# Design review: a minibinder against a PaaI family thioesterase from Bradyrhizobium

Target sequence: MQSSSTTSEQNGDVPDGFVTVRNAGAFADRNGPLYLRLSDSTLGFCVSSAHCNPVGVCHGGWLGTFLDMQMPLTAMREGGLESQFLLTVSLSMDFLASGAKGSWVEGQATVLKRSKTLFFIQGLAVSGGVPLLRASGVYKMVPADRSRDVPKALK

Starting binder: EFEIIAGTMRRTLAAGREQRDGAGALKRWRIIGFQLRMLIPPDPEAVAAAIGDPDDPEVVEARRRKRDYERLLVIHREILRELEALNRAERAAQ

All structures and effects described here were predicted by computation, and none was measured by experiment.

## 1. R65->E

R65, in the binder's fourth helix, lay against target R22, bringing like charges together. R65->E was flagged as probably binding more tightly than its parent, the starting design. The glutamate formed a salt bridge with R22, so the gain likely came from replacing repulsion with attraction. This variant became the parent, the design on which further changes were made.

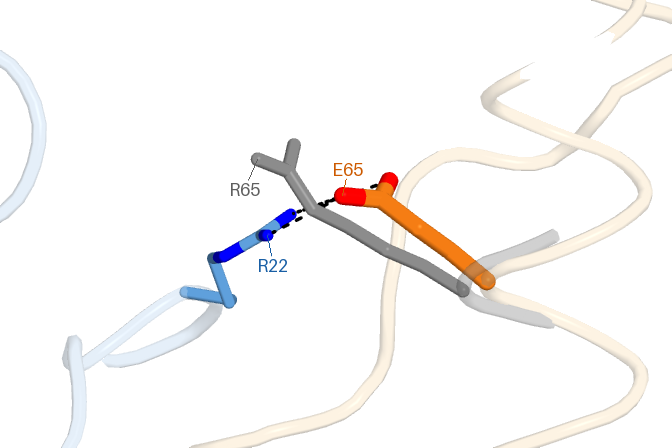
R65->E beside target R22, with the old side chain in gray, the new one in orange and target residues in blue. Each close-up shows one of several predicted models, with close polar atoms joined by dashes; some don't hold up in repeat predictions, and the text doesn't count them.

## 2. E1->L

The binder's N-terminal E1 rested on target V19 and T20 and hydrogen-bonded to the backbone and side chain of T20. With E1->L, predicted binding deteriorated sharply versus the parent. The variant could not be placed reliably on the target and was dropped. A leucine side chain cannot form hydrogen bonds, which may have left this end of the binder unanchored.

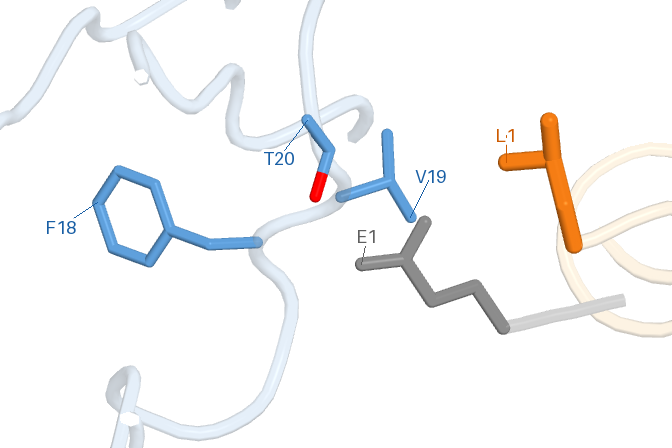
E1->L with target F18, V19 and T20.

## 3. E1->I

The same glutamate, with its hold on target V19 and T20, was next replaced by a beta-branched residue. In the E1->I variant, predicted recognition of the target was far poorer than in the parent. Again no trustworthy binding mode emerged, and E1 stayed. The similar results for leucine and isoleucine suggested that hydrophobic bulk could not replace polar contact with T20.

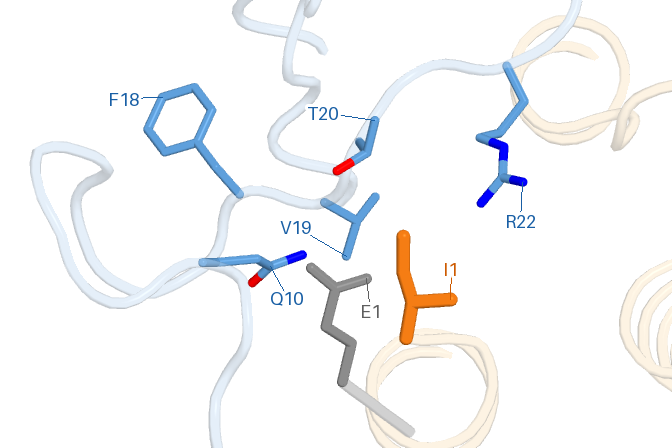
E1->I with nearby target residues, including V19, T20 and R22.

## 4. H76->Y

H76, in the binder's fourth helix, had no consistent contact with the target. Engineered into the parent, H76->Y tightened predicted binding. The tyrosine reached L154, near the target's C-terminus. Binder L36 also met L154, binder R37 met target V150, and binder K27 hydrogen-bonded to the backbone of target E78. The longer aromatic side chain probably completed a hydrophobic cluster around L154. The change was carried forward.

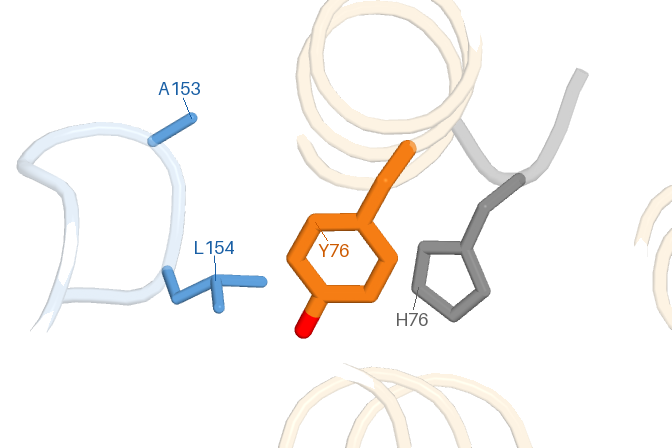
H76->Y with target A153 and L154.

## 5. Y76->I

Binder Y76 now leaned on target L154. For the Y76->I variant, binding probably deteriorated by a wide margin. The prediction gave no dependable arrangement of the complex, and the parent kept its tyrosine. Hydrophobicity alone was apparently not enough, perhaps because isoleucine lacks the reach and flat face of the tyrosine ring.

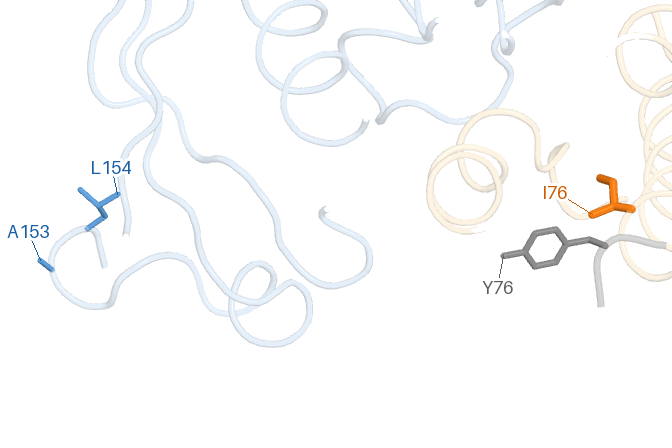
Y76->I with target A153 and L154.

## 6. Y76->E

This change put an acid in place of the binder ring that touched target L154. Y76->E was flagged as probably looser than the parent. The glutamate found no lasting partner, and the binder shifted on the target. Binder L36 lost L154, and binder K27 lost target E78. A charged group likely suited this hydrophobic patch poorly, and Y76 was retained.

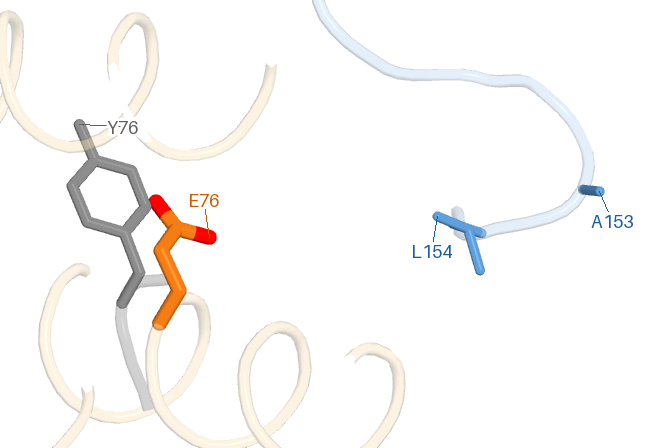
Y76->E with target A153 and L154.

## 7. E65->R

Binder E65 formed the salt bridge with target R22, and this change restored the original arginine. With E65->R, predicted binding deteriorated versus the parent. The like charges were neighbors again. Binder E1 picked up a salt bridge with R22, while binder K27 lost target E78. The result supported charge repulsion as the likely weakness of arginine here, and E65 stayed.

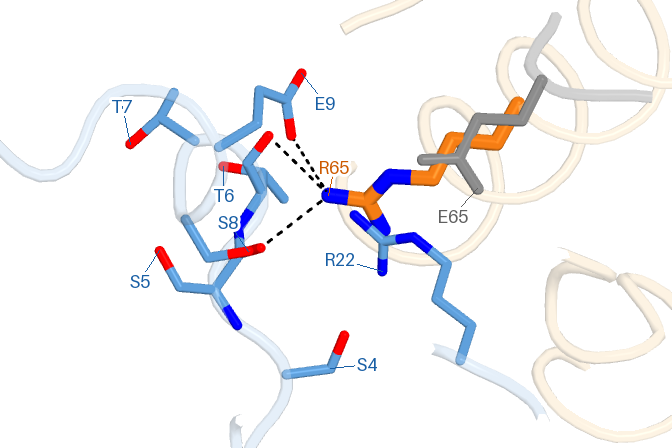
E65->R with target R22 and the target's S4 to E9 stretch.

## 8. T8->P

T8, in the binder's first helix, touched target L38. In the T8->P variant, recognition of the target was predicted to be much poorer than in the parent. Proline made no stable contact, binder E1 no longer rested on target T20, and binder K27 lost target E78. Lacking a backbone amide hydrogen, proline probably distorted the helix that presents I4 and I5 to the target. The change was discarded.

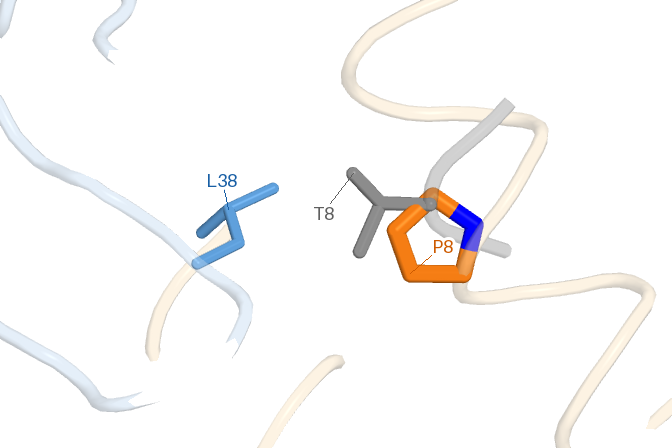
T8->P with target L38.

## 9. L39->K

L39, at the end of the binder's second helix, sat against target V19. Introduced into the parent, L39->K greatly loosened predicted binding. No credible docked position was found, so the lysine's contacts were unknown. Placing a charge against a nonpolar surface shared with binder I4 and I5 was the likely cost. The leucine was kept.

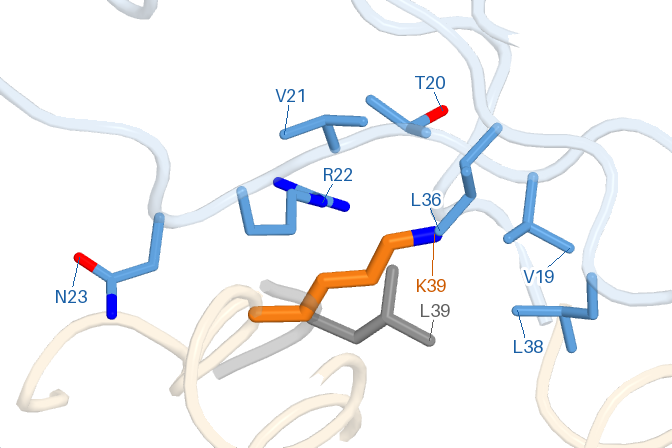
L39->K, laid onto the parent's pose, with target residues including V19, V21, L36 and L38.

## 10. R37->W

Binder R37, in the second helix, touched target V150 and L154 and hydrogen-bonded to the backbone of target E82, although it lay near the like-charged target R146. Its own backbone bonded to target N23. For the R37->W variant, binding probably deteriorated.

Tryptophan kept N23 and V150 and removed the charge conflict, but gave up E82 and L154. Binder I4 also lost target G17, and binder K27 lost target E78. The long, flexible arginine seemed to fit better than a rigid ring despite its charge, and it remained.

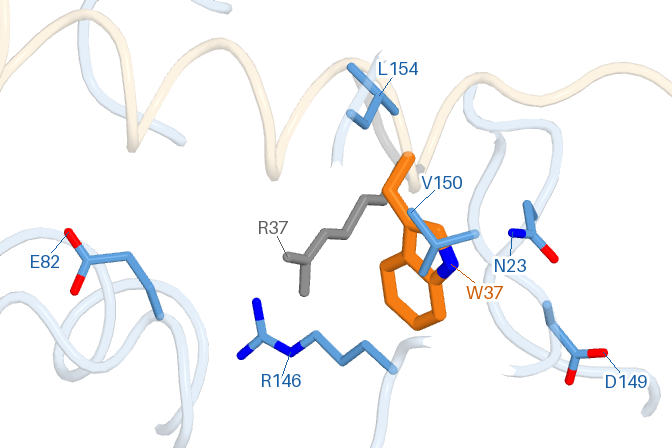
R37->W with target residues including N23, E82, R146, V150 and L154.

## 11. Q35->R

Q35, in the binder's second helix, lay against target L36 and L38 and hydrogen-bonded to the L38 backbone and to target S41. Q35->R was flagged as probably far looser than the parent.

Arginine kept those hydrogen bonds and reached target S39 and D40, while binder T8 gained target S39 and binder F34 gained target E82. However, the arginine left target L36 and came close to target R77. Repulsion and a poorer fit plausibly outweighed the added contacts, and Q35 was retained.

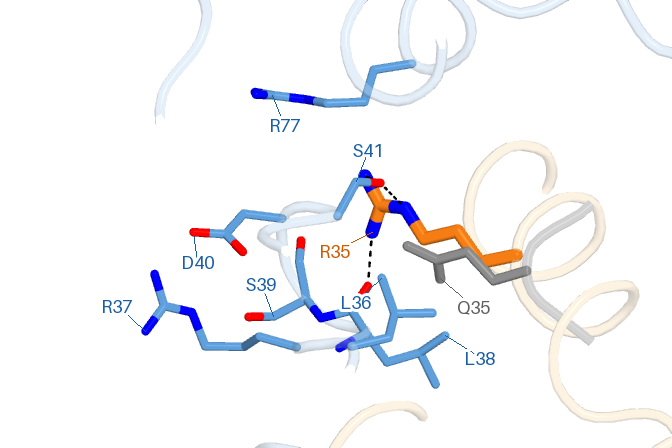
Q35->R with the target's L36 to S41 stretch and target R77.

## 12. R77->M

The binder's own R77, in the fourth helix, rested on target A153. With R77->M, predicted binding deteriorated versus the parent. Methionine did not stay in touch with the target, binder L36 lost target L154, and binder K27 lost target E78. The longer arginine may have helped seat the binder against the target's C-terminal helix. The parent was unchanged.

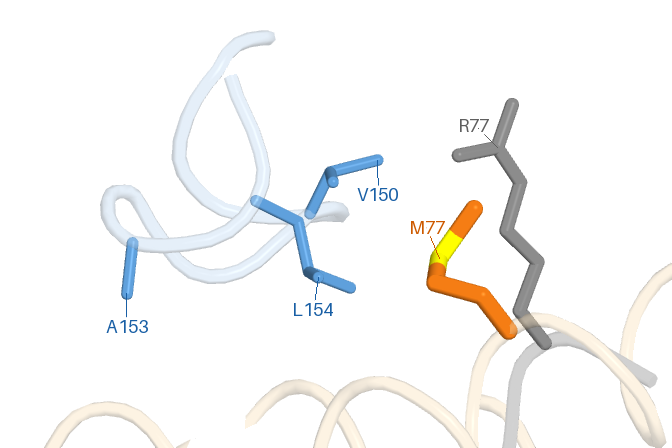
R77->M with target V150, A153 and L154.

## 13. W29->L

W29, in the binder's second helix, made no persistent contact with the target. In the W29->L variant, predicted recognition of the target improved over the parent. Leucine made no such contact either, and the only other difference was that binder K27 stopped packing against target E78. The contacts did not explain the gain, though leucine may have suited the binder's own fold better. This variant became the parent.

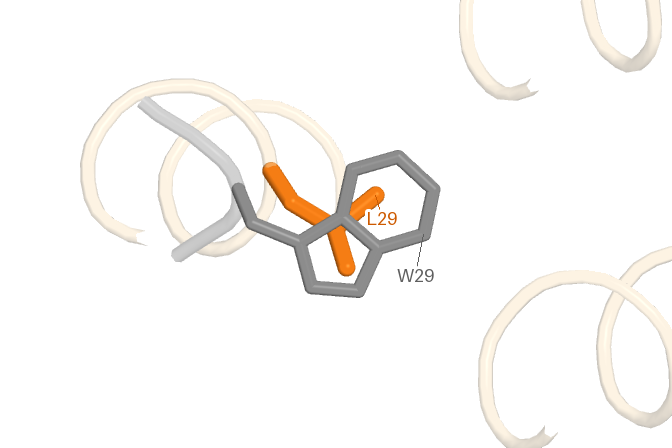
W29->L, with no target residue close enough to be drawn.

## 14. I4->T

I4, in the binder's first helix, covered target G17 and V19. Built into the parent, I4->T was predicted to leave binding about the same. Threonine touched the same residues, suggesting that a smaller, more polar side chain sufficed when it kept the beta-branched shape. With no clear advantage, the change was not adopted.

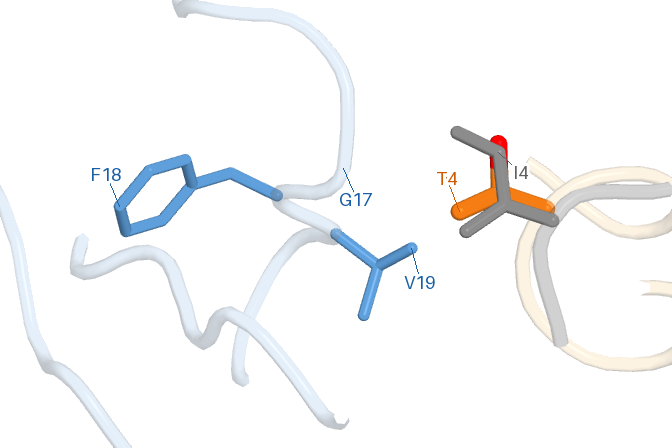
I4->T with target G17, F18 and V19.

## 15. E65->Y

Binder E65 was still paired with target R22 through a salt bridge. For the E65->Y variant, binding probably persisted roughly unchanged. Tyrosine lay against R22 and hydrogen-bonded to it. A negative charge therefore seemed optional, provided the residue complemented R22 without repelling it. The parent kept E65.

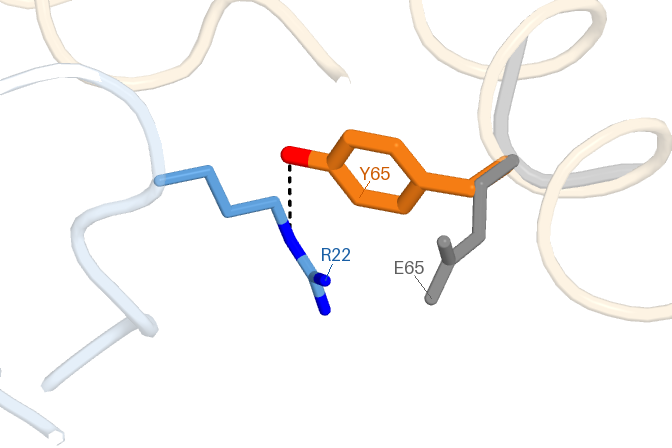
E65->Y with target R22.

## The best design and what the target favored

The best design combined R65->E, H76->Y and W29->L. It was predicted to bind far better than the starting design, with a confidently modelled interface.

Final binder: EFEIIAGTMRRTLAAGREQRDGAGALKRLRIIGFQLRMLIPPDPEAVAAAIGDPDDPEVVEARREKRDYERLLVIYREILRELEALNRAERAAQ

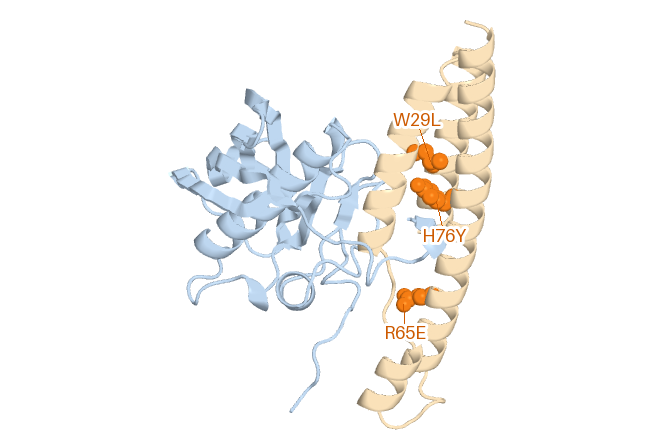
The whole final complex, with the target in pale blue, the binder in pale orange and side chains that differ from the start as orange spheres.

The predictions favored hydrophobic cover for target V19, V21 and L38, supplied by binder I4, I5, M38 and L39, with threonine tolerated at position 4. Binder F34 and I31 extended the interface onto target M76 and R77, and the backbone of binder M38 paired with target R22 and N23. Of these binder positions, only 4 and 39 were varied, so the roles of the others rested on modelled contacts alone.

Around this core, the predictions favored specific polar partners: glutamate at binder position 1 for target T20, neutral glutamine at 35 for target S41 and the L38 backbone, and glutamate or tyrosine at 65 for target R22. Near the target's C-terminus, V150, P151, A153 and L154 were met by binder R37, I40, L36, L73, Y76 and R77. There, tyrosine was the best residue tried at 76, and arginine was preferred to the single alternatives tried at 37 and 77. Away from the interface, leucine was favored over tryptophan at 29.

The predictions argued against arginine at binder position 65 or 35, where it approached a target arginine, and against charge at 39 or 76, which faced hydrophobic surfaces. They also disfavored aliphatic replacements for E1 or Y76, and proline within the first helix.